Engineer: The only aromatic residue in this site is a tyrosine on a strand, beside a largely helical surface. The target is a bacterial plasmid stabilization system protein: MGRYRLSTTAQADLIDILAWTQRQFGEAARKRYETLLVTALRDISSQPDRSGSVERPELGDGVRSWHLHLSRDRARTATGIVRRPRHFLIYRVEDDQVVVGRVLHDAMELARHLDAEALWK

The starting design is an 88-residue minibinder: MSKRERLKALADKYFNKYLKIKARNERRRRRRRLYKSLEEDEEEDEEEEEEEEEGEDEEEEELYYKILQRLYVIFLSYLLEEDEEEEQ

This is the structural model for those sequences.
């Protein structure tokens, strides 16, 4: 059974993304993104090294990324899917638990946003 | 109504409230900046009242953010656990 947690910073990232999504595209879009996030968290917590996960040694020892588009088709709601997901889950395994450190837009320079062990708390 | 459905509804309620508060606070900050930039002099008492109102707005926004943060951590955990049980 896969365990996970979100760092404090990752929690803030998620809330900001959901808030932005709802303001731009409405409540249904925010709910589609929630389902996408849950599906992606399940994907990486059930098998952290699954196909599609990318090792990111430049971001830190054991750090991996999972692009949300890889979970898209399994994350359908009554109003459809998120058509073009644009975020990575940035995570690593700590003591048999997946810890998501950040949720970052794929246009970002990832290394500039992952520079301290405190981000993983 | 199931626990999952109750939690989802609660998260929706607080999320929407948070957005309303945030939008209201953004409008208030923009209005305060406009008036401050248009004034040639400032009275100390008026500036102090604006700082107190801004502080109260920020405290309310932070309270709802913290509630929402906790609700989403719990909400996501319940969704993930339920899916794992169904796979068994």
């Amino acid at each position: 059974m896969g365990r996970y947690r979100l760092s404090t910073t990752a929690q803030a990232d998620l809330i900001d993304i959901l808030a932005w999504t709802q303001r731009q595209f409405g409540e249904a879009a925010r709910k589609r993104y929630e389902t996408l996030l849950v599906t992606a968290l399940r994907d990486i917590s059930s098998q952290p090294d699954r196909s599609g996960s990318v090792e990111r040694p430049e971001l830190g020892d054991g750090v991996r990324s999972w692009h949300l588009h890889l979970s898209r088709d399994r994350a359908r709601t009554a109003t459809g899917i998120v058509r073009r997901p644009r975020h990575f889950l940035i995570y690593r395994v700590e003591d048999d638990q997946v810890v998501v450190g950040r949720v970052l837009h794929d246009a970002m320079e990832l290394a500039r946003h992952l520079d301290a062990e405190a981000l993983w708390k | 109504m199931s626990k999952r459905e109750r939690l989802k509804a609660l998260a929706d309620k607080y999320f929407n409230k948070y957005l309303k508060i945030k939008a209201r606070n953004e409008r208030r900050r923009r209005r305060r900046r406009l008036y401050k930039s248009l004034e040639e002099d400032e009275e100390e008492d008026e500036e102090e009242e604006e700082e107190e109102e801004e502080g109260e707005d920020e405290e309310e926004e932070e309270l709802y953010y913290k509630i929402l943060q906790r609700l989403y951590v719990i909400f996501l955990s319940y969704l993930l656990e339920e899916d794992e049980e169904e796979e068994q």

How do they meet?

Analyst: The binder's first helix lies against target L18, A19, Q22 and nearby charges, while its second runs from target A12 and I15 to Y4 and R42. Every structure and outcome here is a model's prediction, untested by experiment.

Engineer: What about K to L at position 22, Q to V at 69 and L to K at 79? K22 grazes target R23, Q69 meets target I15 and hydrogen-bonds to Q11, and L79 touches target V38.

Analyst: Predicted binding is reduced. The pose shifts, V69 keeps only target I15, and L22 and K79 find no stable partner. Lost hydrogen bonding and packing may both contribute.

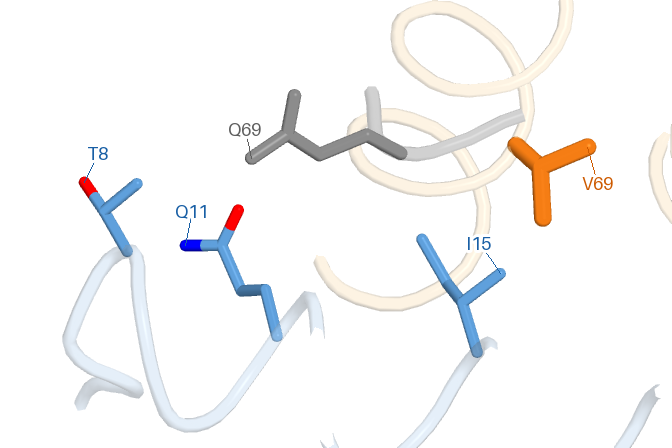
Q to V at position 69 near target T8, Q11 and I15, with the old side chain gray, the new orange and target residues blue. Dashes in these pictures mark polar contacts in a single prediction; the description keeps to bonds found in a majority of the models.

Engineer: And L to Y at position 76? The leucine lightly touches target Y4, L6, L14, V38 and L41.

Analyst: That is predicted to weaken binding. Y76 only brushes target Y4 and the binder shifts, suggesting that the ring fits this hydrophobic patch poorly.

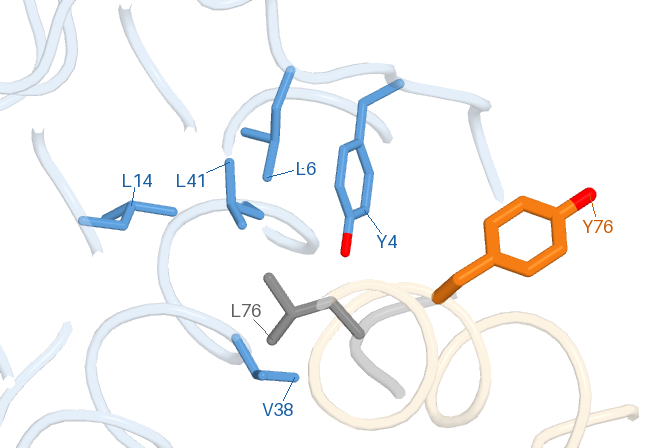
L to Y at position 76, with target Y4, L6, L14, V38 and L41.

Engineer: Take D to Y at position 12 with L to F at 68. D12 forms salt bridges with target R30 and K31, near E27 and E34; L68 contacts target I15.

Analyst: Predicted affinity is lower. Y12 hydrogen-bonds to target R30 and E34, and F68 retains I15. The lost salt bridges could be responsible, though neither substitution is isolated.

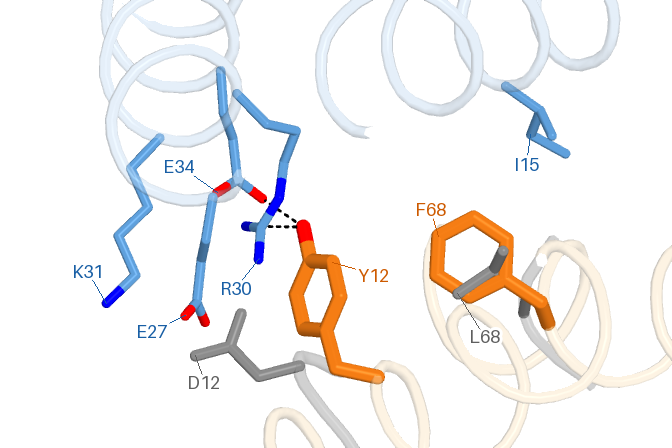
D to Y at position 12 and L to F at 68, with target I15, R30, K31 and E34.

Engineer: How about Y to I at position 65 and Q to D at 69? Y65 covers target A12 and I15, and Q69 bonds to target Q11.

Analyst: The predicted effect is strongly negative, with no reliable pose. Removing a ring while placing a charge near target I15 may be too disruptive.

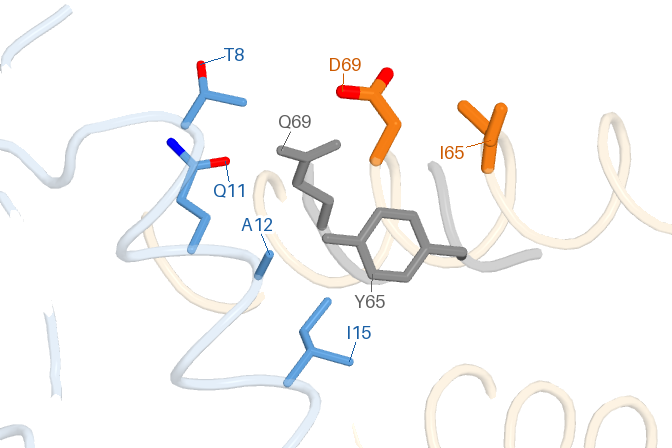
Y to I at position 65 and Q to D at 69, with target Q11, A12 and I15.

Engineer: What of L to E at position 76, at the hydrophobic patch, and E to D at 84, which has no steady partner?

Analyst: Predicted binding is sharply reduced, and the binder's placement is uncertain. The likelier cause is E76, since burying a carboxylate among nonpolar side chains is costly.

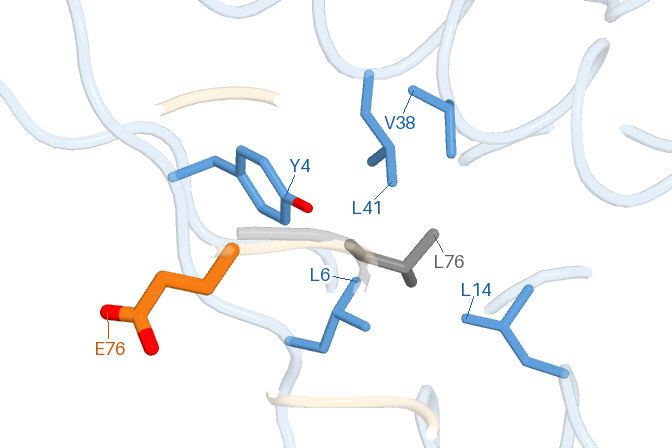
L to E at position 76, with target Y4, L6, L14, V38 and L41.

Engineer: N16 hydrogen-bonds to target Q22. What does N to L at position 16 do?

Analyst: Alone, it is predicted to weaken binding greatly, leaving no trustworthy pose. Leucine's side chain cannot make that bond, which may help align the first helix.

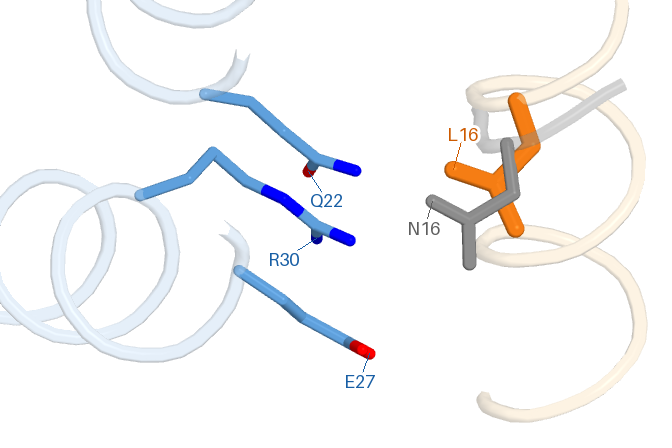
N to L at position 16, with target Q22, E27 and R30.

Engineer: Consider Y to W at position 18 and Q to S at 69. Y18 skims target I15; Q69 touches it and bonds to target Q11.

Analyst: Predicted binding is essentially unchanged, so the parent sequence stays. W18 rests on target I15 and A19, while S69 keeps the Q11 bond. Packing gained and lost may balance.

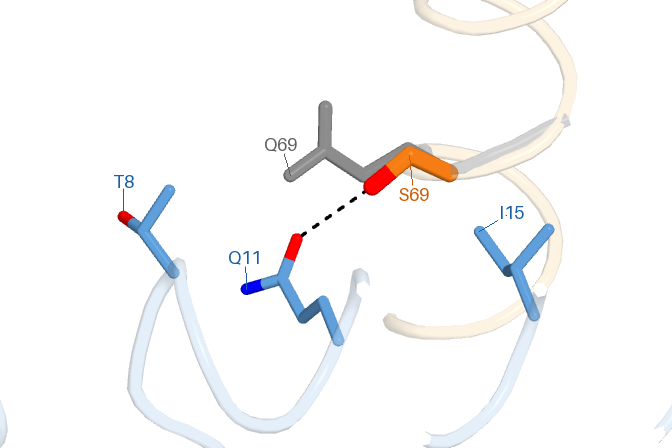
Q to S at position 69, with target T8, Q11 and I15.

Engineer: And F to R at position 15 with L to N at 80? F15 contacts target L18, A19, Q22 and R30; L80 contacts target Y4, L41 and R42.

Analyst: This variant has lower predicted affinity. It binds in a different modelled pose, with neither new residue engaged, plausibly because both hydrophobic contacts become polar.

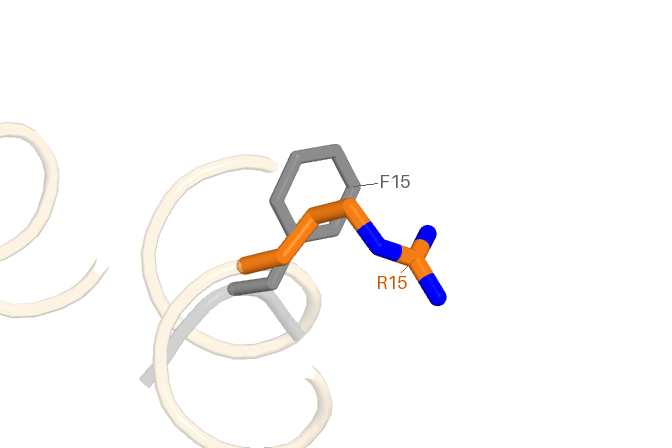
F to R at position 15, with the old binder laid onto the new pose and no target residue close enough to draw.

Engineer: Suppose Y to L at position 65, Q to Y at 69 and L to V at 76. The originals sit at target A12 and I15, at Q11, and at the hydrophobic patch, respectively.

Analyst: The predicted effect is negative. L65 keeps target I15, Y69 covers Q11, A12 and I15, and V76 meets Y4. The added packing perhaps fails to replace the Q11 hydrogen bond, but the causes are entangled.

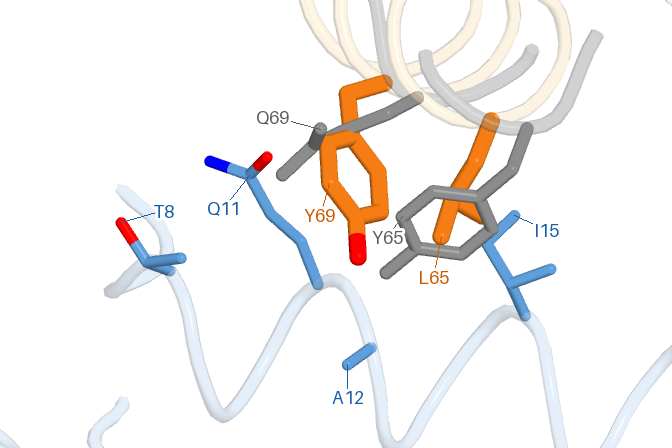
Y to L at position 65 and Q to Y at 69, with target Q11, A12 and I15.

Engineer: What about L to I at position 80, where leucine touches target Y4, L41 and R42?

Analyst: Predicted affinity is about level, and the substitution is not kept. I80 retains only target Y4, so similar hydrophobic bulk apparently suffices.

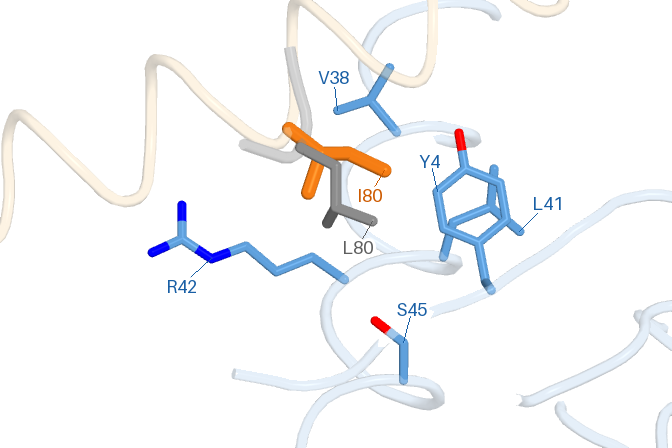
L to I at position 80, with target Y4, L41 and R42.

Engineer: How do F to M at position 15 and L to S at 79 fare? F15 spans target L18, A19, Q22 and R30, and L79 meets target V38.

Analyst: Predicted binding is improved, and both enter the parent sequence. M15 keeps target L18 and A19; S79 keeps V38 and adds a backbone-mediated hydrogen bond with R42. Binder Y18, Y65 and Y72 gain contacts with target A19, D16 and L14, respectively. Slimmer side chains may let the helices settle, though neither earns separate credit.

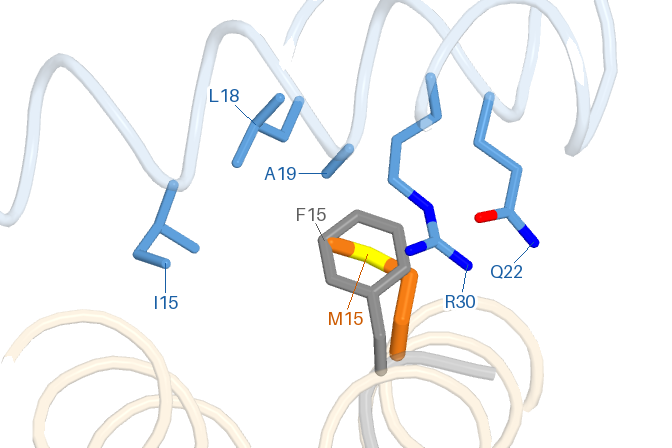
F to M at position 15, with target L18, A19, Q22 and R30.

Engineer: In this parent sequence, L76 rests against target L41. What about L to I at position 76?

Analyst: It is predicted to strengthen binding and is carried forward. I76 touches both target Y4 and L41. Shape probably matters, since isoleucine has leucine's size but branches nearer the backbone.

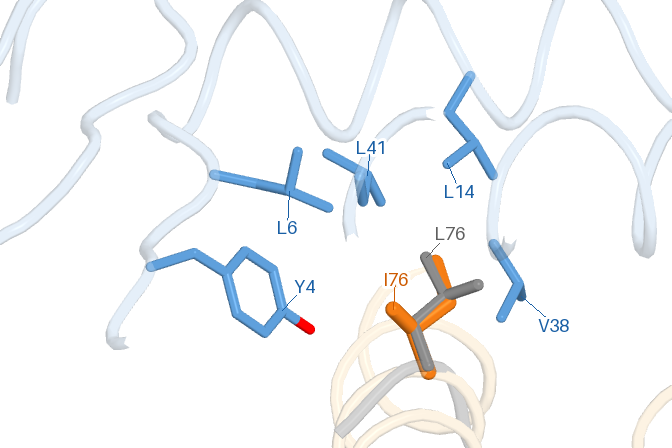
L to I at position 76, with target Y4, L6, L14, V38 and L41.

Engineer: And K to A at position 8 with D to E at 41? K8 pairs with target E34 near R30 and K31; binder D41 is in a loop without lasting target contact.

Analyst: The predicted effect is roughly neutral, and neither is retained. Neither new residue engages the target. Losing attraction to target E34 may be offset by relieving repulsion from R30 and K31.

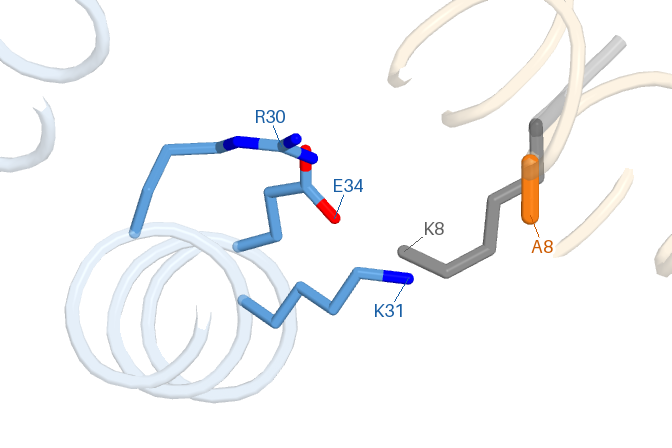
K to A at position 8, with target R30, K31 and E34.

Engineer: What happens with I to W at position 76, currently against target Y4 and L41?

Analyst: Predicted affinity is lower. W76 reaches target L6, L14 and L37 and makes a backbone-mediated bond with Y4, but binder Y72 loses target L14. The large ring may displace useful neighboring packing.

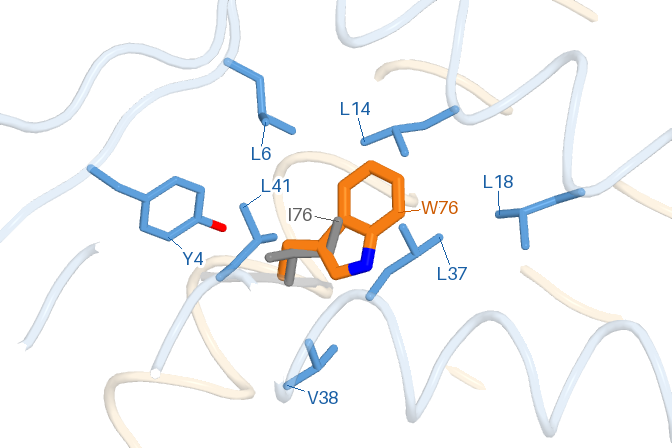
I to W at position 76, with target Y4, L6, L14, L37 and L41.

Engineer: Take L to I at position 80 with E to D at 84. L80 touches target Y4, L41 and R42, while E84 grazes target M1.

Analyst: Predicted binding is practically unchanged, so the parent sequence stands. I80 holds target Y4 and L41, and D84 has no steady partner, consistent with conservative substitutions.

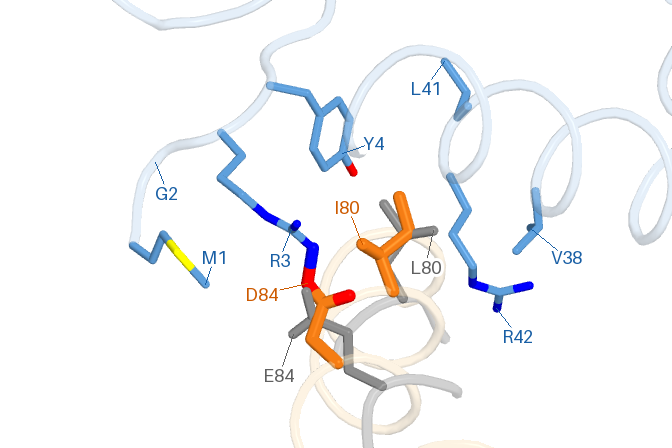
L to I at position 80 and E to D at 84, with target M1, Y4, L41 and R42.

Engineer: What about M to S at position 15 and D to W at 83? M15 contacts target L18 and A19; D83 forms a salt bridge with target R42.

Analyst: The pair is predicted to weaken binding severely, and no dependable pose emerges. Serine may leave a hydrophobic gap, or tryptophan may crowd target R42.

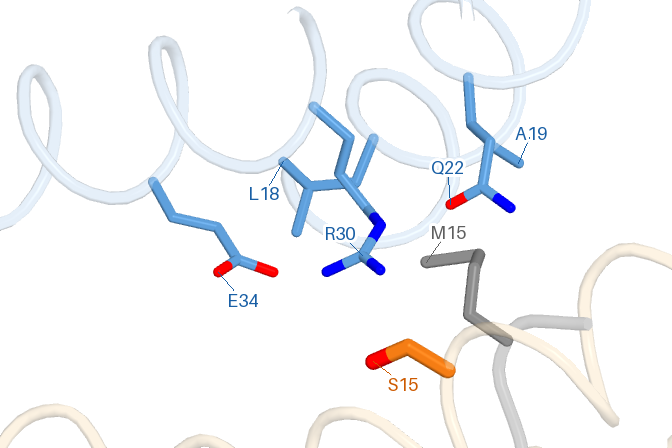
M to S at position 15, with target L18, A19 and Q22.

Engineer: Now L to I at position 80, D to L at 83 and E to D at 84? The originals meet target Y4, L41 and R42, pair with R42, and graze M1, respectively.

Analyst: Predicted affinity is higher, and all three join the parent sequence. I80 keeps leucine's partners, L83 lies against target R42, and D84 forms salt bridges with target R3 and R42. Binder E87 also pairs with R42, while I76 trades target Y4 for V38. Because the other two substitutions are neutral together, L83 makes the difference in this combination, perhaps by supporting the arginine's chain while neighboring acids take its charge.

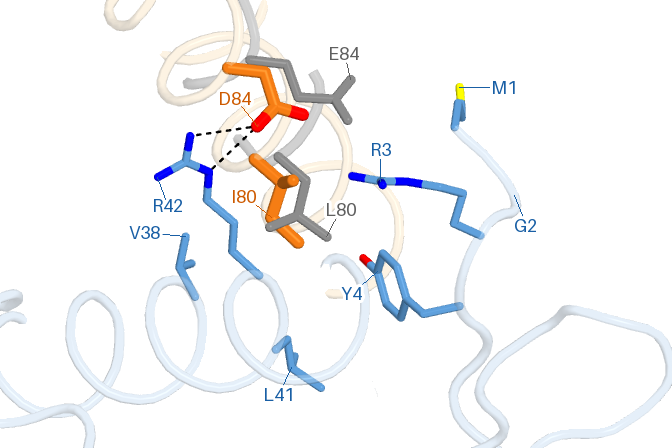
L to I at position 80 and E to D at 84, with target R3, Y4, L41 and R42.

Engineer: Consider D to Y at position 12, V to L at 73 and S to M at 79. D12 pairs with target R30 and K31, V73 touches target Q11, and S79 touches target V38.

Analyst: The predicted effect is heavily negative, without a credible pose. Lost salt bridges and added bulk are both possible causes.

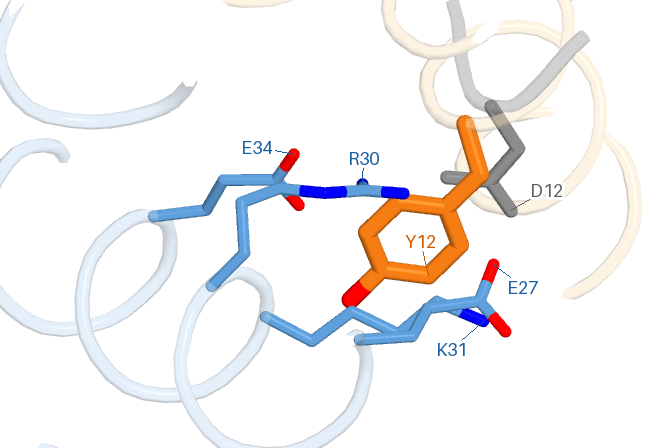
D to Y at position 12, with the variant laid onto the earlier design's pose near target E27, R30, K31 and E34.

Engineer: And L to M at position 19 with L to Y at 68? L19 contacts target A19 and Q22, and L68 contacts target I15.

Analyst: Predicted binding is greatly reduced. No reliable pose remains, so contacts cannot explain why.

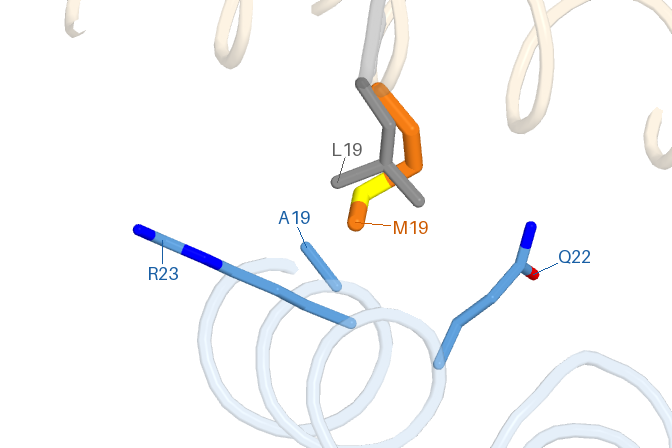
L to M at position 19, with target A19, Q22 and R23.

Engineer: Which design comes out best overall?

Analyst: The one carrying M15, I76, S79, I80, L83 and D84, with a confidently modelled interface and far higher predicted affinity than the start: MSKRERLKALADKYMNKYLKIKARNERRRRRRRLYKSLEEDEEEDEEEEEEEEEGEDEEEEELYYKILQRLYVIFISYSIEELDEEEQ

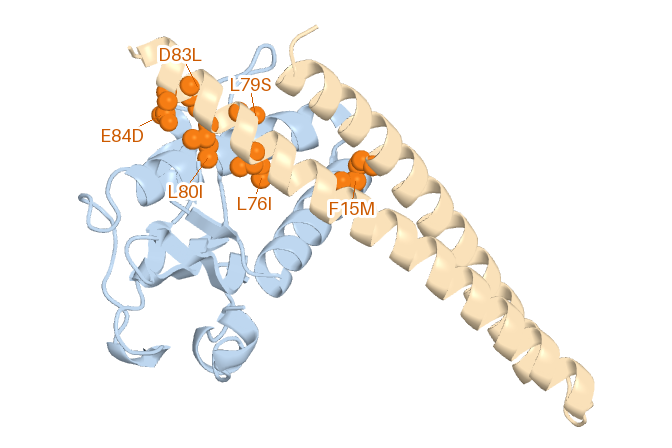
The final complex, target pale blue and binder pale orange, with side chains that differ from the start as orange spheres.

Engineer: What does this target want from a binder?

Analyst: The predictions favor moderately sized hydrophobic side chains: binder M15 and L19 at target A19, L68 at target I15, and I76 and I80 around target L41, with small S79 beside target V38. Binder Y65 and Y72 combine packing with hydrogen bonds to target D16, R30 and E34, although Y72 is never varied.

Among polar contacts, they favor binder N16 facing target Q22, a hydrogen-bonding residue at position 69 near target Q11, and D12 facing target R30 and K31. Target R42 suits a leucine at binder position 83 with acids nearby.

They disfavor large rings at position 76 and leucine at 16. Less certainly, because these come in combinations, they argue against charge at 76, polar replacements at 15 and 80, and rings at 12 and 68.